Design review: a minibinder against a DUF7674 family protein

The target is a DUF7674 family protein from Streptomyces; the sequence shown may be one domain of it.

Target sequence: MVGSSQNGESRSSRPTESALVRGLLWEFFPEQRLEILALEEEEREYALSSGCDPVEVGAYTLTSEVFVQGVLTPLLAAPLLLDEDVAHRCARFLEHLLGSGRPSIREMVSTRVTDHLLGYPENWKKFRKYVGEFLLREVRERQRYYKGPF
Starting binder, 82 residues, the first template: MSLEEKLDLLSEDILPYLRGNRGQTEIVRKYVIRALSEGVTAEELKQRVLDYFLPQADSAKAIAWVKKVADKVEEFYREVSG

Computed backbone of the complex, before any changes:
């Protein structure tokens, strides 16, 4: 039995990146909860049909499928008025992710969100006025990365 | 057809496997351009593409799609590099 410690072992366990993303999606986008559940079922079915063990849906897959495709892209493609509440929730969700301080989360946001926005410049123009300091810093760093060697 | 036009076709060919992420297709373009400049083998370019994308592939489907992207890039590179 593992004993508790007040200074060497945290009593709260740190969630996996997948659990962190899932939890924030569940909190910030209640309208996506059924989509999260459906994605989790689809991933399990695909893994089994492919001869793989079923696995937890990863942070990259959750962010791409539930957030970028399910929320951010429709928001920015809207032909008339951009939904201000959804835009603010997107920006806050991203600031919470980046505010975790986890390099793995920062890399995931860079490749799934920042690269997507930079790949659609008109969408970035629409979204940037809602963006907090953490994401703005990531966009600037990612633009420098494009200029650097690969 | 110019190299840039061929790279545009490659980008459109792989885009579905990158879930519409055009920033990621631009990164692939840069990998190809750099590989051409360095004169590396198609196998080396493929491995660079896998090394970049596989850490991001956290589902069975995502792994399969990354391998598809890497294969398409390798095939493209063999054609344009001679």
């Amino acid at each position: 039995m593992v004993g508790s410690s007040q200074n060497g072992e945290s009593r709260s366990s740190r969630p996996t990146e997948s659990a962190l993303v899932r939890g924030l999606l569940w909190e910030f986008f209640p309208e996506q909860r059924l989509e999260i559940l459906a994605l989790e079922e689809e991933e399990r079915e695909y893994a089994l049909s492919s001869g793989c063990d079923p696995v937890e849906v990863g942070a990259y897959t959750l962010t791409s499928e539930v957030f970028v495709q399910g929320v951010l892209t429709p928001l920015l493609a809207a032909p008339l008025l951009l939904d201000e509440d959804v835009a603010h929730r997107c920006a806050r969700f991203l600031e919470h992710l980046l505010g975790s301080g986890r390099p793995s989360i920062r890399e995931m946001v860079s490749t799934r969100v920042t690269d997507h926005l930079l790949g659609y410049p008109e969408n970035w123009k629409k979204f940037r006025k809602y963006v907090g300091e953490f994401l703005l810093r990531e966009v600037r760093e990612r633009q420098r990365y494009y200029k650097g060697p690969f | 057809m110019s190299l840039e036009e061929k790279l545009d076709l490659l980008s459109e060919d792989i885009l579905p496997y990158l879930r519409g992420n055009r920033g990621q297709t631009e990164i692939v373009r840069k990998y190809v351009i750099r590989a051409l400049s360095e004169g590396v083998t198609a196998e080396e370019l493929k491995q660079r593409v896998l090394d970049y994308f596989l850490p991001q592939a956290d589902s069975a489907k995502a792994i399969a799609w990354v391998k598809k992207v890497a294969d398409k890039v390798e095939e493209f590179y063999r054609e344009v590099s001679g």

All structures and binding outcomes below are computed estimates, and none has been tested in the lab.

1. The first round combined G20A in a binder loop with R22W and I27W in helix 2. Predicted effect on affinity: strongly detrimental, so the template stayed as it was. A20 kept the backbone H-bond to the target's Y120, and W22 still packed against the target's G119 and Y120. I27 had packed on the target's F150; W27 kept that contact and added R142, Y145 and an H-bond to D115. However, the binder's G23, K30 and R34 lost their H-bonds to D115, Y146 and F150. The bulk of the tryptophans may have disturbed these neighbors, but the round doesn't separate the mutations.

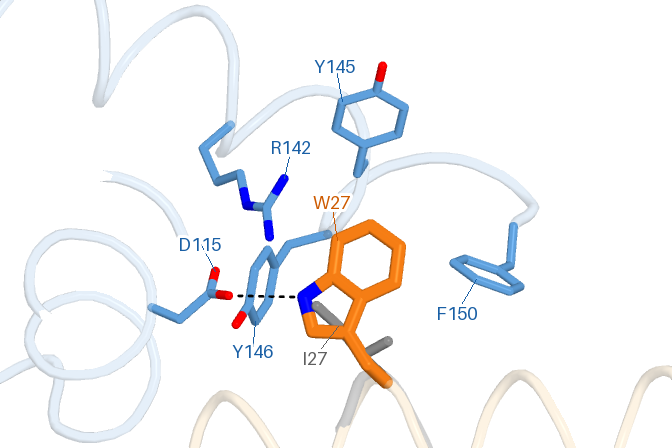
Close-up of I27W, with the old side chain in gray, the new one in orange and target residues D115, R142, Y145, Y146 and F150 in blue. Each close-up shows one of several predicted models, with close polar atoms joined by dashes; the text follows the consensus of the predictions, so the two can differ.

2. This round brought in Q56L in helix 3, D58Q in a loop and A60V in helix 4. All told, the variant was predicted to bind the target much more weakly, and the template was kept. D58 had been a hub: its side chain H-bonded to T61 and to the backbone of A59, Y60 and T61 on the target. Q58 only packed on Y60. L56 lost the glutamine side chain's H-bond to the target's R112, though a backbone one formed there, and V60 still packed on the target's Y46. Losing the aspartate's charge and H-bonds probably hurt, although Q56L may have contributed.

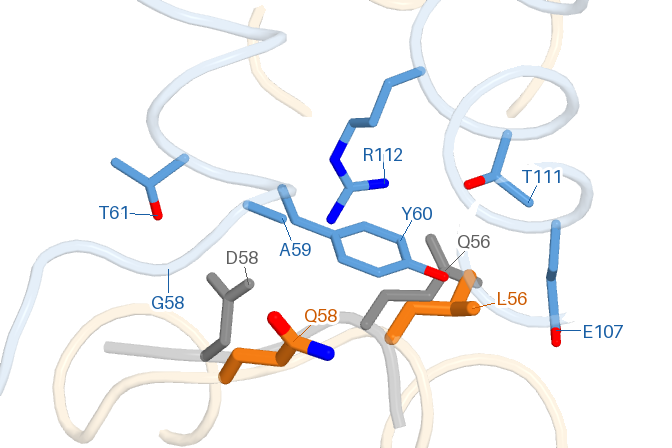
Close-up of D58Q and Q56L beside target residues G58, A59, Y60, T61, E107, T111 and R112.

3. R34Q and S37K, both in helix 2, were joined by A62E in helix 4. Think of the set as a clear upgrade to predicted binding; all three mutations entered the template. R34 had packed on the target's P149 and F150 and H-bonded to the backbone of F150, and Q34 held none of that steadily. Position 37 touched nothing before or after. E62, where alanine had made no steady contact, formed a salt bridge with the target's R112. That pairing of opposite charges may explain the gain, though the round doesn't isolate it. Q56 now reached R112 through its backbone, not its side chain.

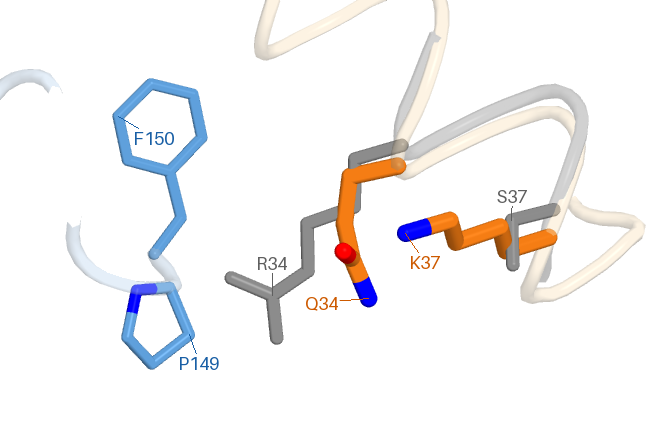
Close-up of R34Q and S37K beside target residues P149 and F150.

4. Next came R22K in helix 2, S59T in a loop and E62L in helix 4. Relative to the template, this made the binder a much poorer predicted partner for the target, and none of the three was kept. K22 packed on the target's G119 and Y120 just as R22 had, and T59 packed on T61, which S59 had only grazed. L62 lost the salt bridge with the target's R112 and merely brushed T61. An uncharged leucine cannot replace that ion pair, which is the likeliest visible cause. Gains elsewhere, including an H-bond from Q56 to R112, did not make up for it.

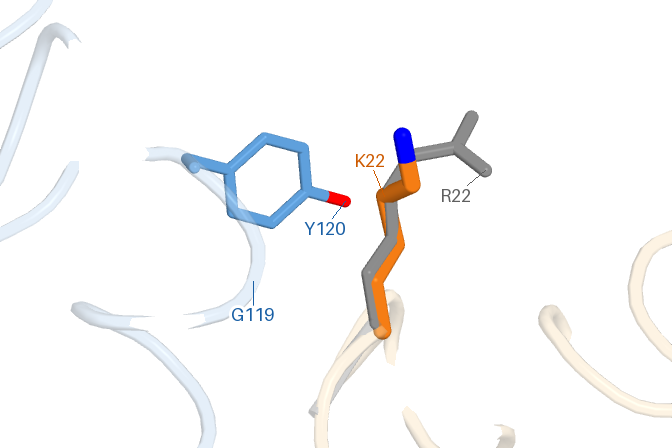
Close-up of R22K beside target residues G119 and Y120.

5. The mutations were N21Y in a loop, Y31Q in helix 2 and S59Q in a loop. Predicted effect on affinity: strongly detrimental, with the template unchanged. N21's side chain had H-bonded to the backbone of the target's T111 and H116 while packing on D115 and H116. Y21 instead H-bonded to S64 and packed on R112 and H116. Q31 gave up the tyrosine's packing on the target's F150, while position 59 still only skimmed E43 and T61. The larger tyrosine at 21 probably could not reproduce asparagine's compact H-bonding, but the loss at 31 came with it.

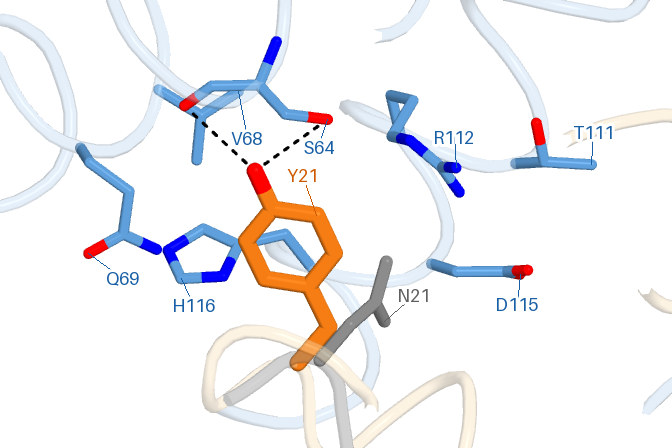
Close-up of N21Y beside target residues S64, V68, Q69, T111, R112, D115 and H116.

6. N21L in the loop, R22Q in helix 2 and Q56M in helix 3 were tested together. All told, the variant was predicted to bind the target far more weakly, so the template stood. The model gave no reliable placement for this binder, so its new contacts cannot be read. What was at stake is clear: N21's H-bonds to the backbone of T111 and H116, R22's packing on G119 and Y120, and Q56's packing on Y60 and T111, all on the target. Leucine's inability to make side-chain H-bonds at 21 is one plausible reason among several.

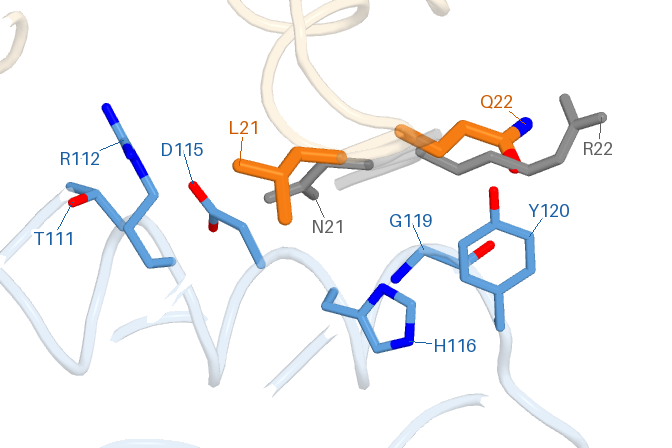
Close-up of N21L and R22Q beside target residues T111, R112, D115, H116, G119 and Y120.

7. Four mutations were made: E12D in helix 1, R19Q in a loop, Y52E in helix 3 and A60P in helix 4. Think of them together as a clear upgrade to modeled binding; all four joined the template. Q19 lost the arginine's salt bridge with the target's E65 but kept an H-bond to Q69. It also removed a positive charge sitting close to the target's R112, which may have helped. E52 lost the tyrosine's H-bond to R142, P60 still packed on Y46, and position 12 made no steady contact. The binder's E62 gained an H-bond to the target's T61, though it now lay near the like-charged E65.

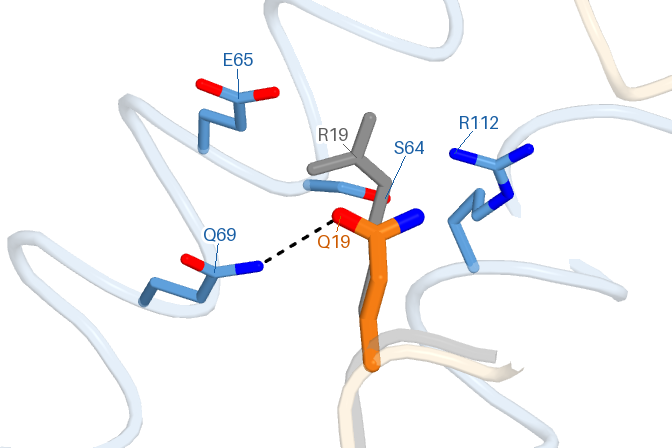
Close-up of R19Q beside target residues S64, E65, Q69 and R112.

8. This round held R22P and E26M in helix 2, plus P60A and E62A in helix 4. Relative to the template, they made the binder a much poorer one by prediction, and it was left unchanged. P22 kept the contacts with the target's G119 and Y120, and A60 kept Y46. M26 only grazed Y146, where E26 had packed on F150. A62 lost the H-bond to T61 and the salt bridge with the target's R112. Alanine has no charge to offer R112, a likely part of the drop. Q19's H-bond to the target's Q69 also disappeared.

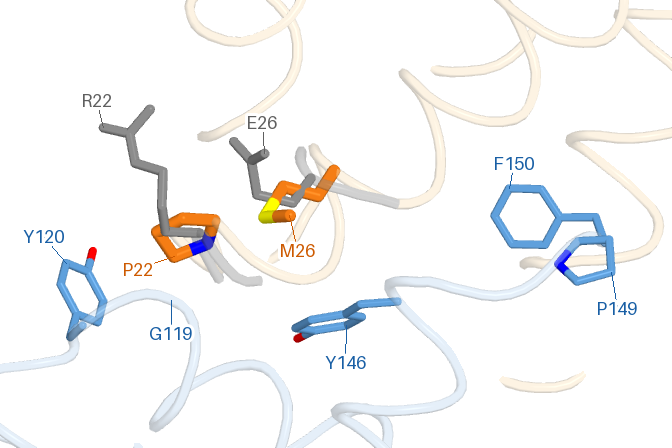
Close-up of R22P and E26M beside target residues G119, Y120, Y146, P149 and F150.

9. Q24M in helix 2, S59M in a loop and E62S in helix 4 were combined. Predicted effect on affinity: strongly detrimental; nothing was carried forward. Q24 had H-bonded to and packed on the target's D115, but M24 only skimmed the surface there. M59 did gain packing on E43, V57 and T61. S62 lost the salt bridge with R112 and the H-bond to T61, leaving a faint touch on T61. The extra greasy contact at 59 apparently did not repay the polar contacts lost at 24 and 62.

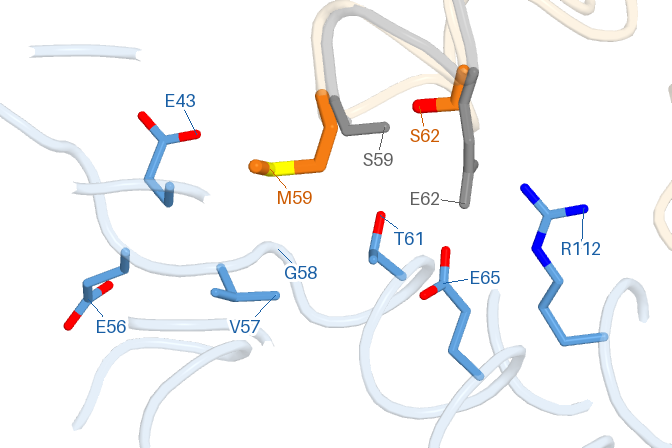
Close-up of S59M and E62S beside target residues E43, E56, V57, G58, T61, E65 and R112.

10. The set was Q19L and D58P in loops, R22E in helix 2 and K61Y in helix 4. All told, the variant was expected to bind the target far more weakly, and the template remained. No trustworthy pose emerged, so only the old contacts can be discussed. Q19 had H-bonded to the target's Q69, D58 to T61 and the backbone of A59, Y60 and T61, and K61 had formed a salt bridge with E65. Tyrosine cannot supply lysine's positive charge, and proline lacks aspartate's polar side chain. Either could matter, but the four mutations were not tested apart.

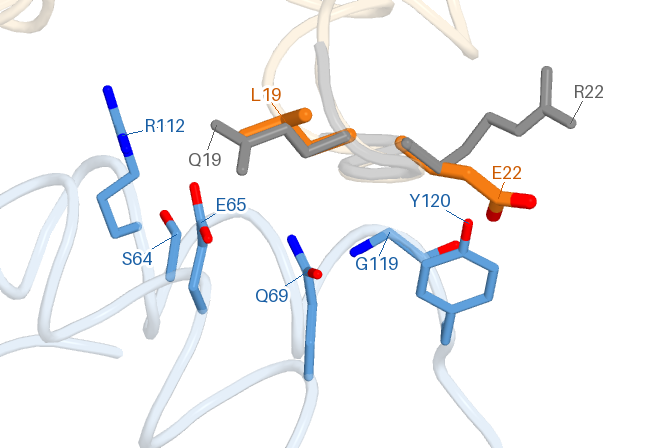
Q19L and R22E, with the variant laid onto the earlier design's pose, beside target residues S64, E65, Q69, R112, G119 and Y120.

11. I27L and K30E in helix 2 were paired with Q56Y in helix 3. Think of this set as a downgrade to predicted binding, plain but not among the largest; the template was retained. L27 packed on the target's Y145 where I27 had packed on Y146. K30 had only lightly touched Y145, Y146 and G148, and E30 made no steady contact. Y56 kept the glutamine's contacts with Y60, T111 and R112 and added packing and an H-bond to the target's E107. The contacts do not clearly explain the decline; the new ones at 56 simply didn't bring a predicted gain.

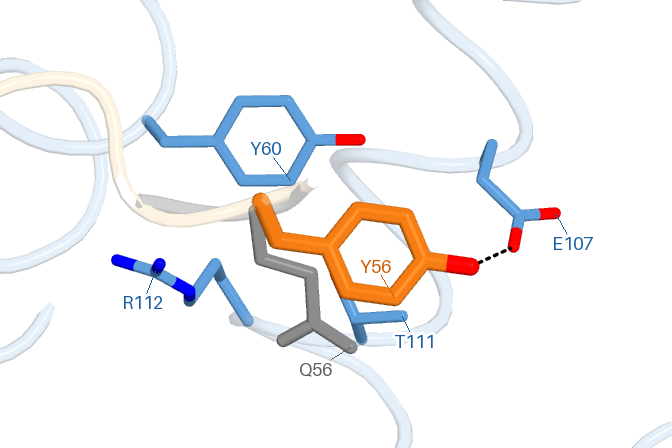
Close-up of Q56Y beside target residues Y60, E107, T111 and R112.

12. N21R in a loop, I27M in helix 2 and S59A in a loop were introduced. Relative to the template, the binder became a much poorer one in the predictions, so the template did not change. R21 lost N21's H-bonds to the backbone of the target's T111 and H116 and sat close to R112, where the like charges probably repel. M27 packed on Y145 and F150 instead of Y146, and A59 touched T61 as faintly as serine had. Q24 gained an H-bond to the backbone of T111, while Q19 lost its H-bond to Q69.

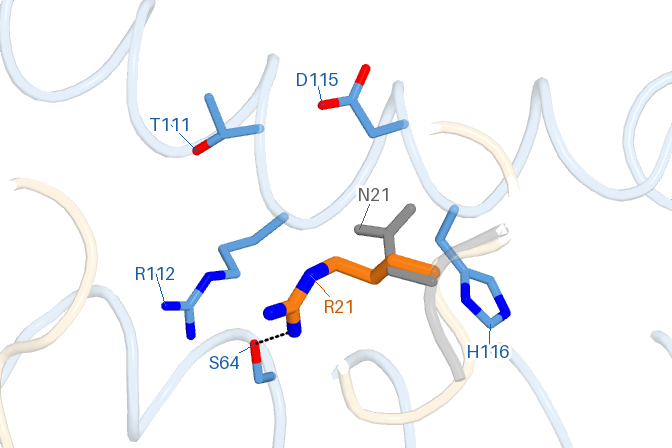
Close-up of N21R beside target residues S64, T111, R112, D115 and H116.

13. Here the mutations were L15F in helix 1, N21S in a loop, Q56M in helix 3 and P60N in helix 4. Predicted effect on affinity: strongly detrimental, with no change to the template. N60 gained H-bonds to the target's E43 and the backbone of D53 while still packing on Y46. F15 and M56 matched the contacts of the residues they replaced. S21, however, made no steady contact, giving up both of N21's H-bonds and its packing. Serine's shorter side chain probably could not span the same site, and G23 also lost its backbone H-bond to the target's D115.

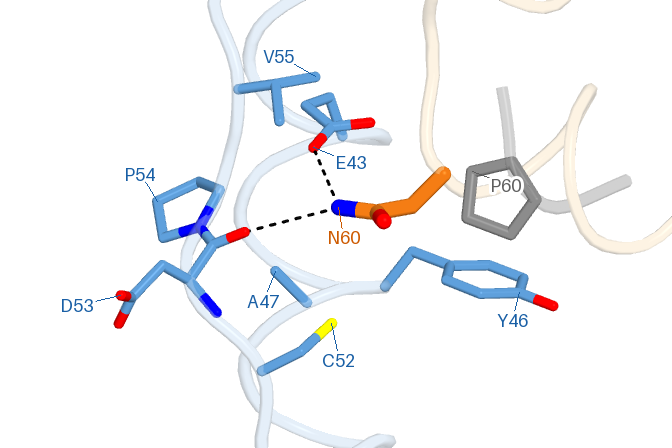
Close-up of P60N beside target residues E43, Y46, A47, C52, D53, P54 and V55.

14. R29Q, Y31K and I33Q all fell in helix 2. All told, the variant was predicted to bind the target more strongly, by a clear margin, and the three mutations were added to the template. Positions 29 and 33 made no steady contact before or after. Y31 had none in this template either, whereas K31 packed on the target's F150, and the neighboring I27 gained packing on F150 too. Those added contacts may account for the improvement, but the round cannot say which mutation mattered.

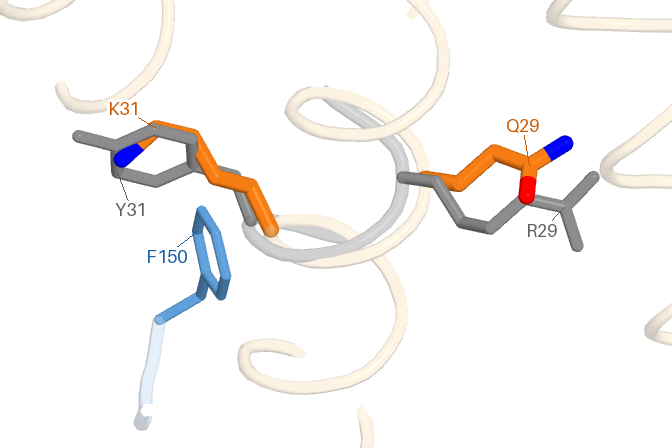
Close-up of Y31K and R29Q beside target residue F150.

15. G23W and K31M in helix 2 were tried with A57Q in a loop. Think of the combination as a severe downgrade to computed binding; the template was kept. G23 had formed a backbone-to-backbone H-bond with the target's D115. W23 lost it while packing on D115, L118, Y146 and K147. N21 then lost its H-bond to the backbone of H116, and M31 lost the lysine's contact with F150. Q57 did gain an H-bond to R112. A large tryptophan in place of glycine probably crowded this tight spot.

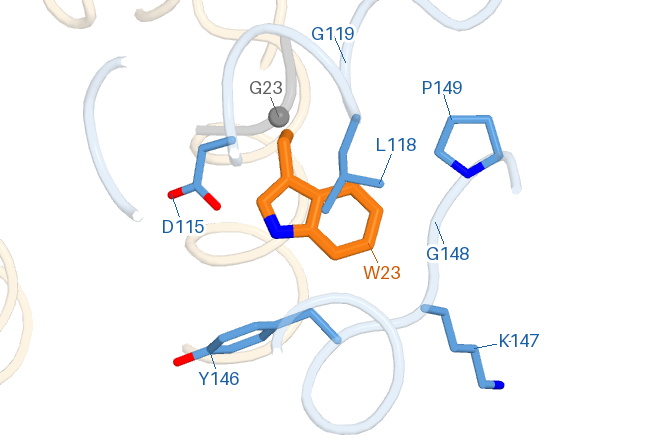
Close-up of G23W beside target residues D115, L118, G119, Y146, K147, G148 and P149.

16. E52Q in helix 3 was combined with K61Q and E62A in helix 4. Relative to the template, this gave a much poorer predicted binder, and the template stayed. K61 had a salt bridge with the target's E65 and E62 had one with R112; Q61 made no steady contact, and A62 packed on F150 in a shifted pose. Removing both charged partners probably loosened the binder's hold on its original position. Q52 lost only a faint touch on Y145, while Q19 and Q24 lost their H-bonds to the target's Q69 and D115.

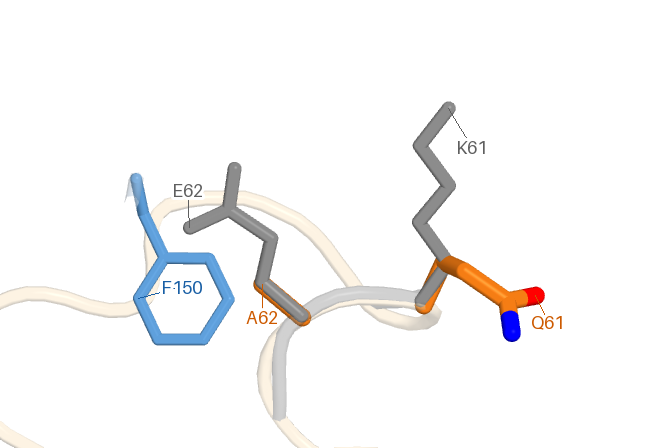
E62A and K61Q, with the old binder laid onto the new pose, beside target residue F150.

17. The round joined N21D in a loop, E52R in helix 3 and A57Q in a loop. Predicted effect on affinity: strongly detrimental, and the template was unchanged. The model could not place this variant dependably, so no new contacts can be claimed. N21 had been H-bonding to the backbone of the target's T111 and H116 and packing beside D115. Aspartate is close in size to asparagine but negatively charged, so repulsion from D115 is a reasonable suspicion. E52 and A57 had made only faint contacts, and their share is unknown.

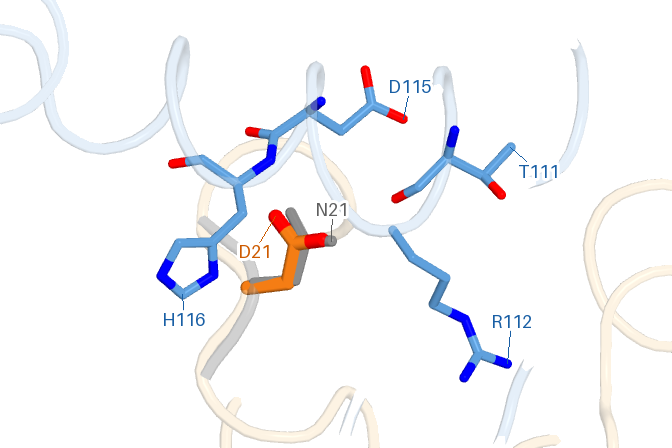
N21D, with the variant laid onto the earlier design's pose, beside target residues T111, R112, D115 and H116.

18. D58N and S59T, both in a loop, came with E62F in helix 4. All told, the variant was predicted to bind the target much more weakly, leaving the template in place. N58 kept its H-bond to the target's T61 and its packing on G58, but lost packing on Y60 and the H-bonds to the backbone of A59, Y60 and T61. F62 packed on T61 and E65 but gave up the salt bridge with R112. T59 still made only light contact. The loss of negative charge at both 58 and 62 is a likely factor.

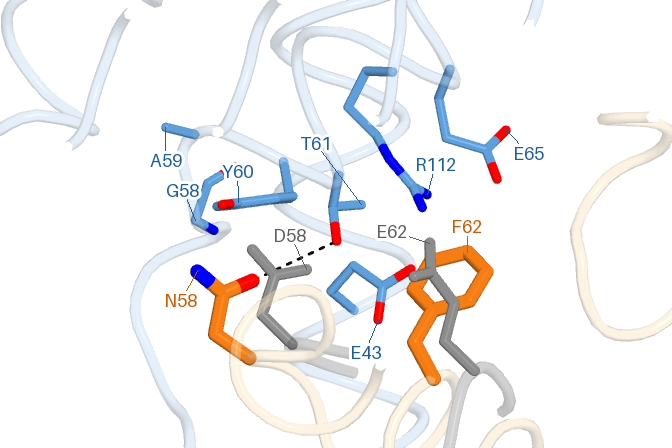
Close-up of D58N and E62F beside target residues E43, G58, A59, Y60, T61, E65 and R112.

19. The last set was G20A in a loop, K30D in helix 2, Q56V in helix 3 and E62S in helix 4. Think of it as a severe downgrade to predicted binding; the template stood. No dependable pose was found. The template had G20's backbone H-bond to Y120, K30's H-bond to the backbone of Y146, Q56's packing on Y60 and T111, and E62's salt bridge with R112, all on the target. Serine cannot restore E62's charge, and D30 reverses that of K30; either might contribute.

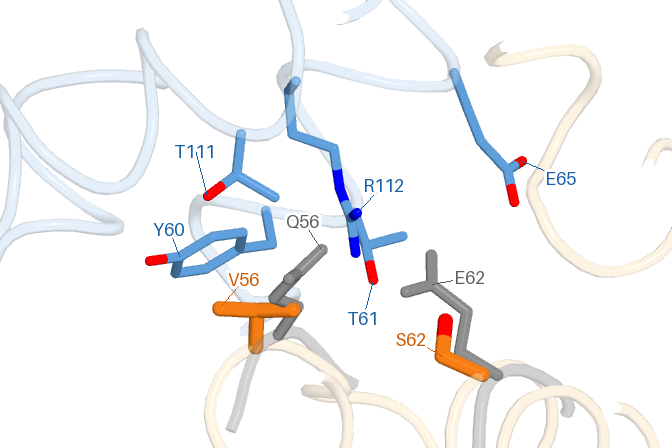
Close-up of Q56V and E62S beside target residues Y60, T61, E65, T111 and R112.

The best design overall came from round 14. It carries E12D, R19Q, R29Q, Y31K, I33Q, R34Q, S37K, Y52E, A60P and A62E, and is predicted to bind far more strongly than the starting binder.

Final binder: MSLEEKLDLLSDDILPYLQGNRGQTEIVQKKVQQALKEGVTAEELKQRVLDEFLPQADSPKEIAWVKKVADKVEEFYREVSG

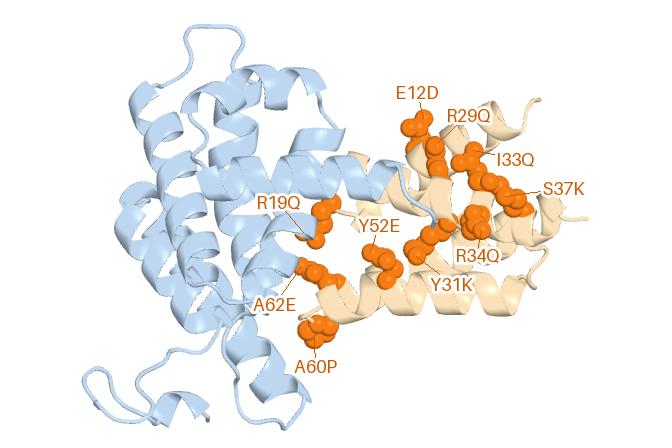
The whole final complex, with the target in pale blue, the binder in pale orange and the side chains that differ from the start shown as orange spheres.

What this target wants from a binder, as far as the predictions go, is a set of well-placed polar and charged contacts. Most rounds mixed several mutations, so these lessons describe what the predictions favor at each position, not proven single effects.

At 21, they favor asparagine, whose side chain reaches the backbone of the target's T111 and H116. Tyrosine, leucine, arginine, serine and aspartate all appeared in losing sets. At 58, aspartate is favored for its H-bonds around A59 to T61; glutamine, proline and asparagine did not hold up. At 62, glutamate suits the target's R112, and leucine, alanine, serine and phenylalanine all came with large predicted losses. Lysine at 61 complements E65, and both uncharged replacements fared badly.

Small residues are favored at 20 and 23, where the binder's backbone meets Y120 and D115. G20A kept its H-bond in one model, so the case against alanine there is weaker than the case against tryptophan at 23. Glutamine is favored at 19, 24 and 56, although a methionine at 56 kept the same contacts in one losing set. Arginine at 22 was never bettered, yet lysine, tryptophan and proline held its contacts, so the reason for its advantage is open.

Near the target's Y145, Y146 and F150, the predictions favor isoleucine at 27 and lysine at 30 and 31. Position 60 tolerates some change in contact terms, but proline is the choice that was carried forward.

The main things to avoid are uncharged residues at 61 and 62, positive charge at 21 close to R112, and bulk at 23. Extra contacts are also a poor guide on their own: Q56Y, S59M and P60N each gained some in rounds that were predicted to bind worse.